# Reading a nanobody interface with RecO

The target is RecO, a DNA repair protein, here from Paracoccaceae. The nanobody is modelled against a site made of loops, strand residues and a short helical region.

Target sequence: MLDALGADADWPLMYLRWEMMLLEEIGFGLDLTTCAVTGSREDLAYVSPRSGRAVSRNAAGEWADRLLPLPLCLMGQGGASAGEVADGLRLTGHFLNAWLAPQLGHRPLPEARRRLVELLARAR

Starting nanobody: EVQLVESGGGLVQPGGSLTLSCAASGSTSNIDTMAWYRQAPGKKRELVAGILIDQIIHYMDSVKGRFTISRDNAKNSVYLQMNSLRAEDTAVYYCAAHKTVRGGTETYWGQGTLVTVSS

Computed backbone of the complex, before any changes:
Amino acid sequence: MLDALGADADWPLMYLRWEMMLLEEIGFGLDLTTCAVTGSREDLAYVSPRSGRAVSRNAAGEWADRLLPLPLCLMGQGGASAGEVADGLRLTGHFLNAWLAPQLGHRPLPEARRRLVELLARAR
Amino acid sequence: EVQLVESGGGLVQPGGSLTLSCAASGSTSNIDTMAWYRQAPGKKRELVAGILIDQIIHYMDSVKGRFTISRDNAKNSVYLQMNSLRAEDTAVYYCAAHKTVRGGTETYWGQGTLVTVSS
């Protein structure tokens, strides 16, 4: 499917935004407005994999490797590069697996989704 | 709907130590952040230390190396070990909890516990 669509980059961003909307509609919306630790709105660079809240670069410090990258395209900034969309889908995929899948009998996310994330990560 | 109960405040000499404790009760699911704030007379309330449910920690610069925050997620409790206390650490210390709810974050506060560092 991705090969059949060719080089159209807009649809992966639209899909990422749809997954964000899905999480929001089912009550698991991510809170990306302030840093979960400090309350700061500045330089929000990561998301806590446990809580779905943003973490600033300053607060993350040496713990950044335990956090999920927060791509700029989810902050309403920058372009939707393949790498940014891949980071976003890893983020939404984490929470779909952690929060939604248990309510649906622990079914895994579709294989096509995993392939999309891998393709976008390679396409940088 | 979250109640926070602090304990451990008191009078201590400079260079001394205190341990503050805070326990959360009530609807404690989805508490992601617990924190200690302090407010000295005539000053704004300031974040002293915060700890996320995933154990990521932040300290204000003036307390790094002297204070240690920890949490016990099973007990919904947060602790502040304060060592090498100075007169400028004198303040009312407040426990805070940030709970993730639909549409955002709710913040709950304890009543505060007084720490006085004096000869």

Residues are numbered sequentially along each chain, without an antibody numbering scheme. All structures and outcomes here come from computation, and none from measurement.

At the start, the binder's CDR1 meets target A36, S51 and R53. CDR2 stretches from target A36, V37 and T38 across S48 and R50 to W63 and L67, while CDR3 reaches target E25, G27, D31 and R53. Each variant is built on and compared with the template, meaning the best design so far.

## 1. G50Q and R102T

Q: Do G50Q and R102T make a better or a worse predicted binder?

A: A worse one, so the starting design remains the template. There, binder G50 grazes target V37, while binder R102 hydrogen-bonds to the target's E25 backbone and rests on G27. The variant cannot be placed reliably. Glutamine may crowd the space beside target V37, but neither substitution is tested alone.

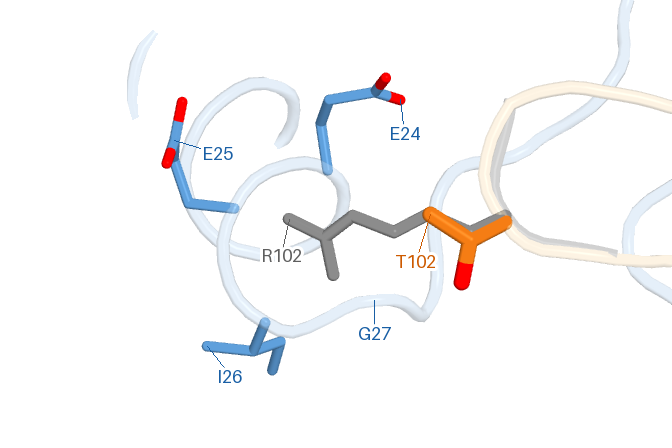
R102T overlaid on the template's pose, with the old side chain gray, the new one orange and target E24, E25, I26 and G27 blue. Throughout, dashed lines are the polar contacts of just the one model drawn; the text goes by what most predictions agree on, which may be fewer bonds.

## 2. T33S and R102Q

Q: Are T33S and R102Q predicted to weaken binding?

A: Yes, they are, and neither is kept. Binder T33 and R102 hydrogen-bond to the target backbone at A36 and E25, respectively. Serine lacks threonine's methyl group and glutamine lacks arginine's charge, but without a dependable model the cause stays open.

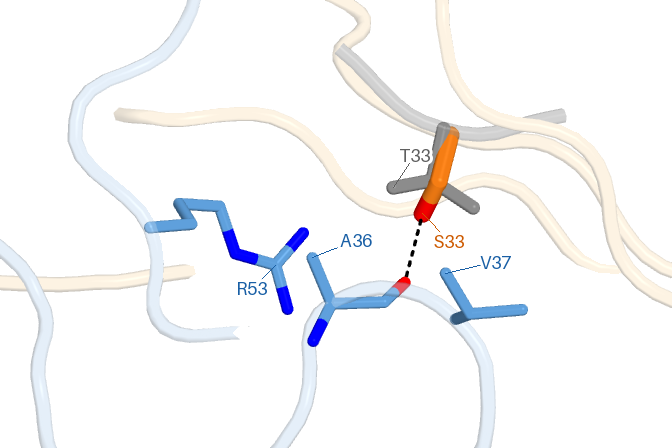
T33S beside target A36, V37 and R53.

## 3. L52I and I53V

Q: Would L52I and I53V hurt the binder's predicted grip?

A: No, likely no real effect, and the template stays. Binder L52 lies against target A36 and V37, and binder I53 against target R50. Both replacements remain hydrophobic, which may explain the tolerance, though their placement is uncertain.

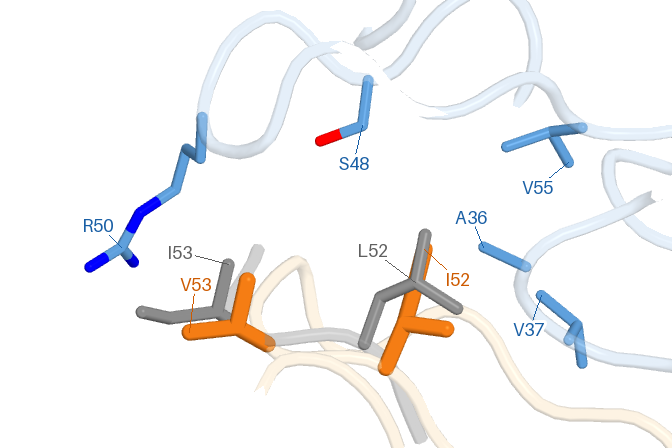
L52I and I53V near target A36, V37 and R50.

## 4. D54E

Q: Is the binder expected to be better or worse with D54E?

A: Neither; it stays comparable, so the template is unchanged. Like aspartate, the longer glutamate hydrogen-bonds to target S48 and leans on R50. It adds hydrogen bonds to the target's R50 backbone and, through its own backbone, to target R66, yet these bring no clear gain here.

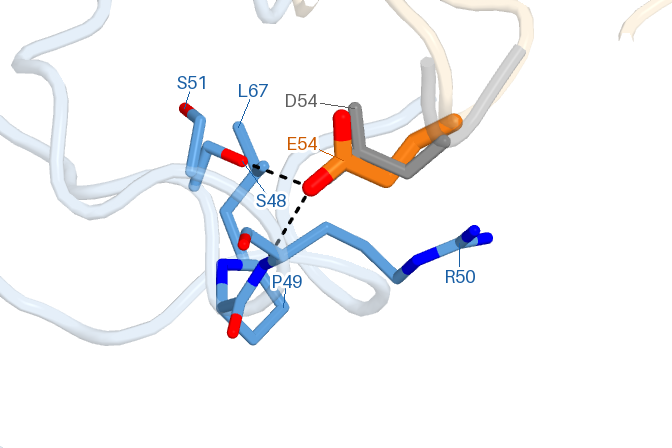
D54E beside target S48, P49, R50 and S51.

## 5. I53P and R102G

Q: Do I53P and R102G weaken modelled binding?

A: No, predicted binding looks unaffected, and the template stands. Proline keeps isoleucine's contact with target R50, while glycine gives up the bond to target E25 and only brushes G27. Elsewhere, binder D54 loses target S48 and R50, and binder H98 gains a hydrogen bond to target R53. These shifts may offset one another, and binder R102 appears dispensable in this setting.

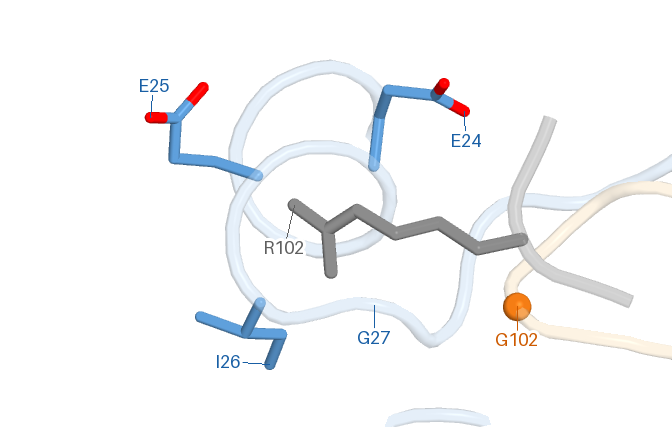
R102G near target E25 and G27.

## 6. G50F and T105Y

Q: Should we expect a better or a worse binder from G50F and T105Y?

A: A worse binder is predicted, so both are dropped. In the template, binder G50 skims target V37, and binder T105 hydrogen-bonds to target D31 while touching R53. Either aromatic ring might be too bulky, but no trustworthy pose shows whether it is.

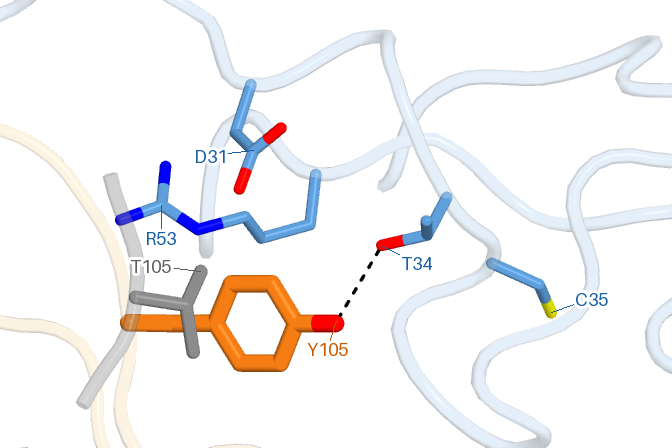
T105Y among target D31, T34, C35 and R53.

## 7. D32W and I53W

Q: Would D32W and I53W hurt how the binder sticks in the model?

A: Yes, they are predicted to hurt, and neither carries forward. Binder D32 contacts target S51 and forms a salt bridge with target R53, while binder I53 touches target R50. Two large rings may be hard to accommodate here, although their positions are unresolved.

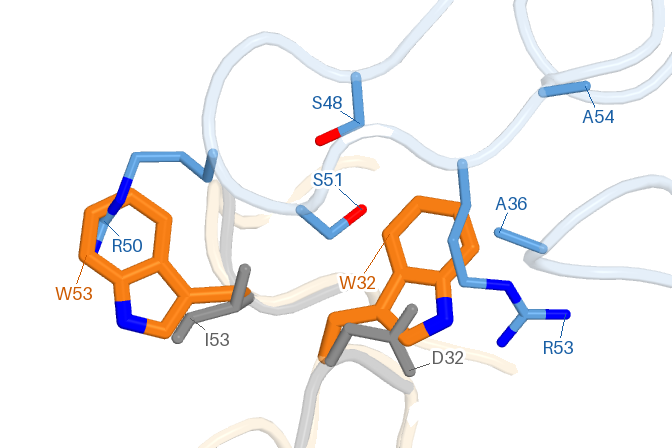
D32W and I53W overlaid on the template's pose, near target R50, S51 and R53.

## 8. D32W

Q: Does D32W alone give a better or a worse predicted binder?

A: A worse one, and it is set aside. Tryptophan cannot keep aspartate's salt bridge with target R53, and it needs far more room. With no reliable pose, this variant cannot separate charge from size, but it shows that D32W is unfavorable even without I53W.

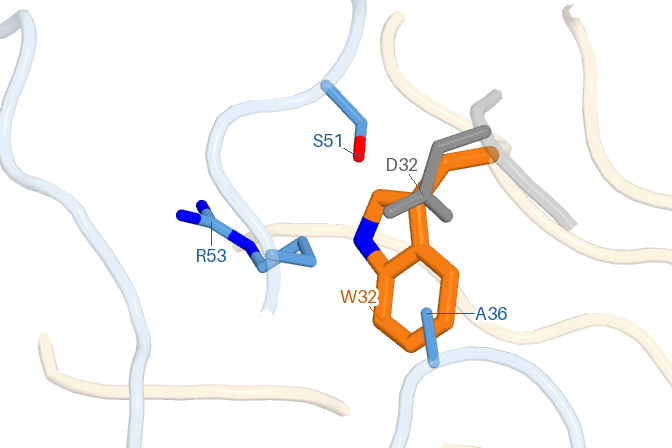
D32W beside target A36, S51 and R53.

## 9. T33N

Q: Is T33N expected to weaken binding?

A: Yes, it is, so threonine stays. Binder T33 hydrogen-bonds to the backbone of target A36, whereas asparagine's contacts are uncertain. Since serine also appears in a poorer variant, threonine's branched shape may matter as well as its polarity.

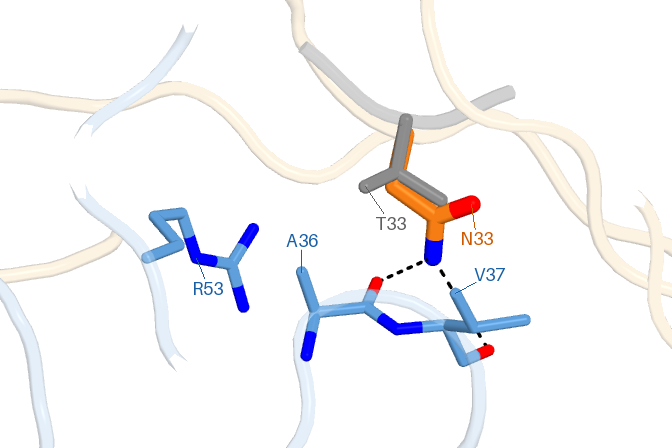
T33N beside target A36, V37 and R53.

## 10. D54E and I56V

Q: Would D54E with I56V hurt predicted binding?

A: No, the pair should actually help a great deal, and it becomes the template. Binder E54 keeps the hydrogen bond to target S48, again adds those to R50 and R66, and now lies along S48, P49 and R50. Binder V56 touches target A60 and R66 as well as isoleucine's partners, W63 and L67. Nearby, the binder's Q55 backbone bonds to target R66 and binder I57 meets target W63, though binder H58 leaves target V37.

D54E alone is neutral, so the gain seems to need I56V, by itself or in partnership. The smaller valine may let CDR2 settle closer to the target.

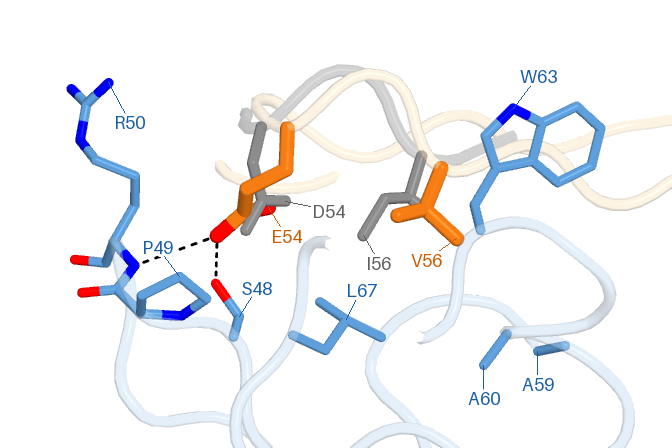
D54E and I56V with target S48, R50, A60, W63 and L67.

## 11. E54Y and I57W

Q: Do E54Y and I57W leave the predicted binder better or worse?

A: Far worse, and both are discarded. Tyrosine removes the carboxylate that suits target S48 and the R50 backbone, while tryptophan adds bulk where binder I57 meets target W63. Either could disrupt the fit, and the variant has no dependable pose to tell them apart.

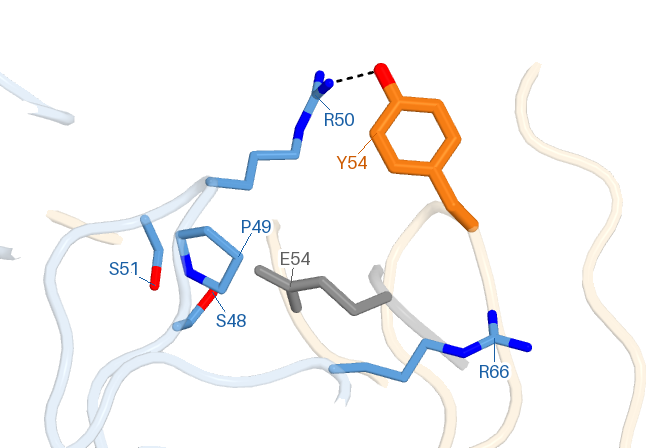
E54Y near target S48, R50 and R66.

## 12. V56Y

Q: Does V56Y weaken computed binding?

A: Yes, a large loss is predicted, so valine stays. Binder V56 nestles among target A60, W63, R66 and L67. Tyrosine cannot be placed with confidence, but a tight space would fit the results for valine, isoleucine and tyrosine alike.

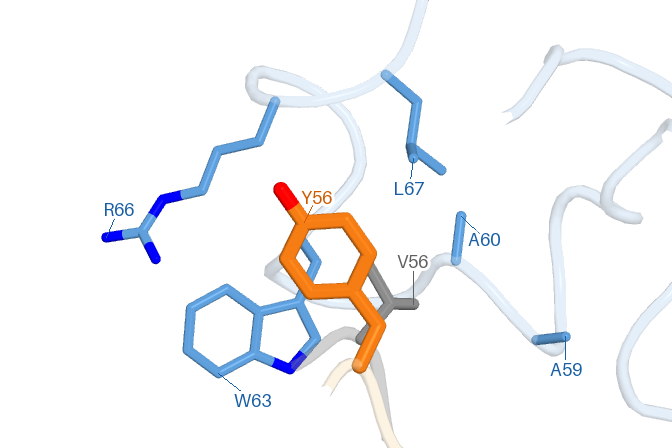
V56Y among target A60, W63, R66 and L67.

## 13. D32F and Q55G

Q: Would D32F and Q55G hurt the modelled hold on RecO?

A: No, they should help, and both enter the template. Binder F32 gives up aspartate's hydrogen bond to target S51 and salt bridge with R53, but rests against both and reaches A36. Binder G55 loses the backbone bond to target R66, only skimming it and W63. Packing also lapses between binder V56 and target R66, and between binder T105 and target R53.

The salt bridge thus looks dispensable. Phenylalanine may fit where tryptophan is too large, although the two are tried on different templates.

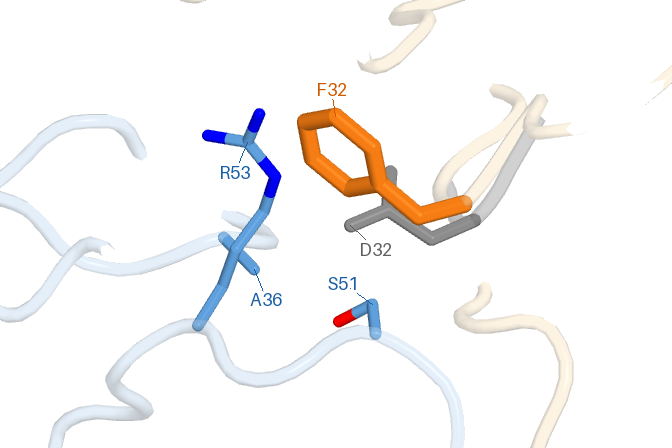
D32F beside target A36, S51 and R53.

## 14. I57V

Q: Is a better or a worse binder predicted with I57V?

A: Neither; it remains comparable, and the template keeps isoleucine. Both side chains touch target W63, suggesting that the extra carbon matters little. Binder V56 regains contact with target R66 without evident benefit.

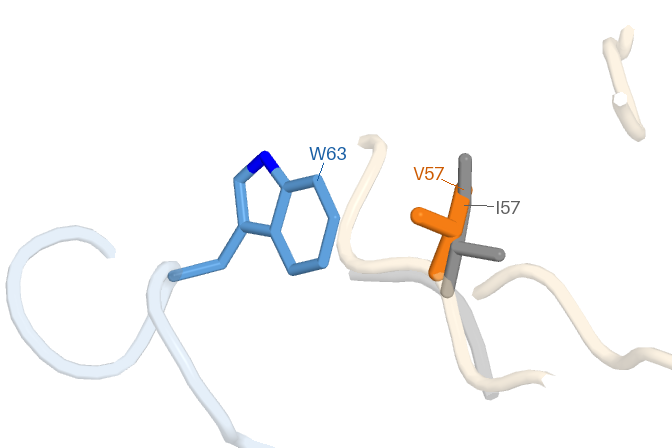
I57V beside target W63.

## 15. E54Q and H58T

Q: Are E54Q and H58T expected to weaken binding?

A: Yes, the predicted drop is large, and neither is retained. Glutamine has glutamate's length but no charge, so it may accept weaker hydrogen bonds from target S48 and the R50 backbone. Threonine replaces a histidine ring that lies on target T38 and A59. The pose is uncertain, and either substitution could be responsible.

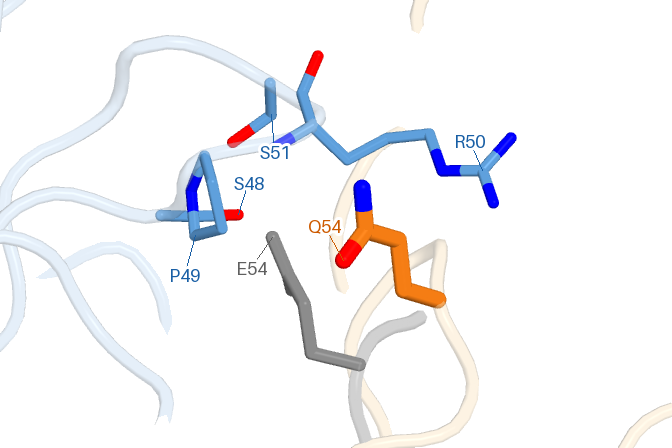
E54Q beside target S48, P49, R50 and S51.

## 16. I53T

Q: Would I53T hurt how well the binder is predicted to stick?

A: No, it likely has no real effect, and isoleucine stays. Threonine rests on target R50 just as isoleucine does. Together with the valine and proline variants, this suggests that binder position 53 accepts various modestly sized residues.

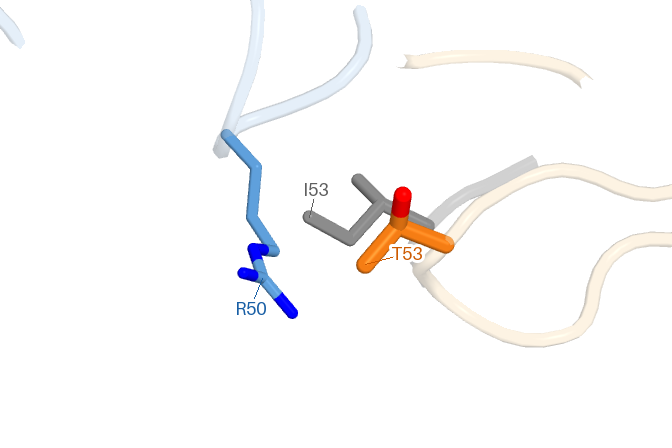
I53T beside target R50.

## 17. G55Q

Q: Does G55Q make for a better or a worse predicted binder?

A: A better one, which becomes the template. Restoring glutamine recovers the backbone hydrogen bond to target R66, and binder V56 touches R66 again. Because the bond comes from the backbone, glutamine may act by steadying a loop that glycine leaves flexible. This design differs from variant 10 only by D32F, which credits phenylalanine with the gain in variant 13.

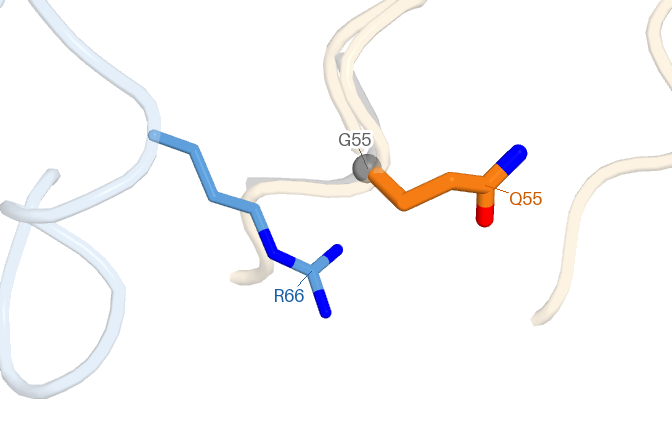
G55Q beside target R66.

## 18. E54D and H98T

Q: Do E54D and H98T weaken predicted binding?

A: Yes, greatly, so the template is unchanged. Binder D54 still hydrogen-bonds to target S48 and the R50 backbone, but loses the packing against S48 and P49 and the bond to R66. Binder H98 only brushes target A36, and T98 makes no lasting contact. Binder V56 also loses target R66, and binder G104 and T105 lose their hydrogen bonds to target R53. Aspartate may be too short, or threonine may unsettle CDR3, or both.

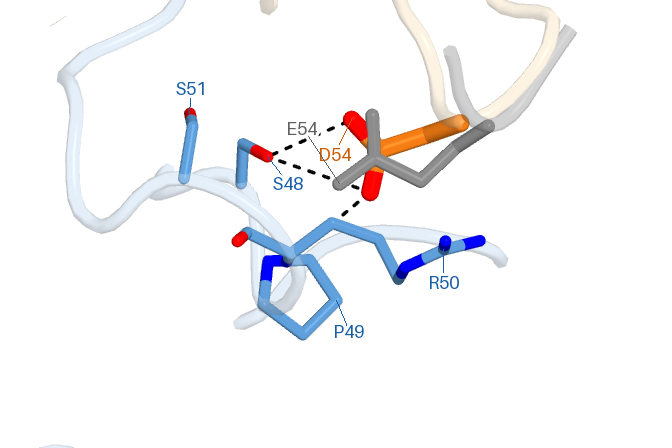
E54D beside target S48, P49, R50 and S51.

## What RecO wants from a binder

The best design is variant 17, carrying D32F, D54E and I56V. It is predicted to be far better than the start, with moderate confidence in its modelled interface.

Final nanobody: EVQLVESGGGLVQPGGSLTLSCAASGSTSNIFTMAWYRQAPGKKRELVAGILIEQVIHYMDSVKGRFTISRDNAKNSVYLQMNSLRAEDTAVYYCAAHKTVRGGTETYWGQGTLVTVSS

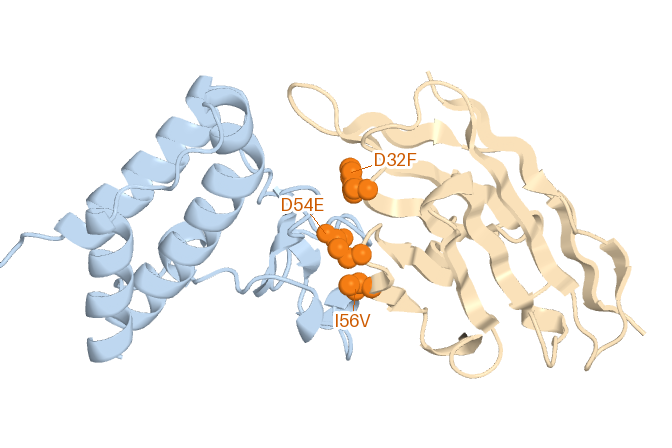
The final complex, with the target pale blue, the binder pale orange and the D32F, D54E and I56V side chains as orange spheres.

The predictions favor an interface centered on CDR2. Binder E54 offers a long, acidic side chain to target S48 and the R50 backbone, paired with a small, hydrophobic V56 among target A60, W63, R66 and L67. Between them, glutamine is preferred to glycine. Binder L47, L52 and H58 cover the target loop from A36 to T38. Binder position 57 accepts isoleucine or valine, and position 53 tolerates several compact residues.

In CDR1, the predictions favor phenylalanine at 32 against target A36, S51 and R53, and threonine at 33 for the target's A36 backbone. In CDR3, binder T100, T105 and the G104 backbone supply hydrogen bonds to target R53.

The predictions argue against tryptophan at binder position 32, asparagine at 33 and especially tyrosine at 56. They also counsel caution in enlarging binder G50 or replacing E54 once V56 is present, although that evidence comes only from paired substitutions.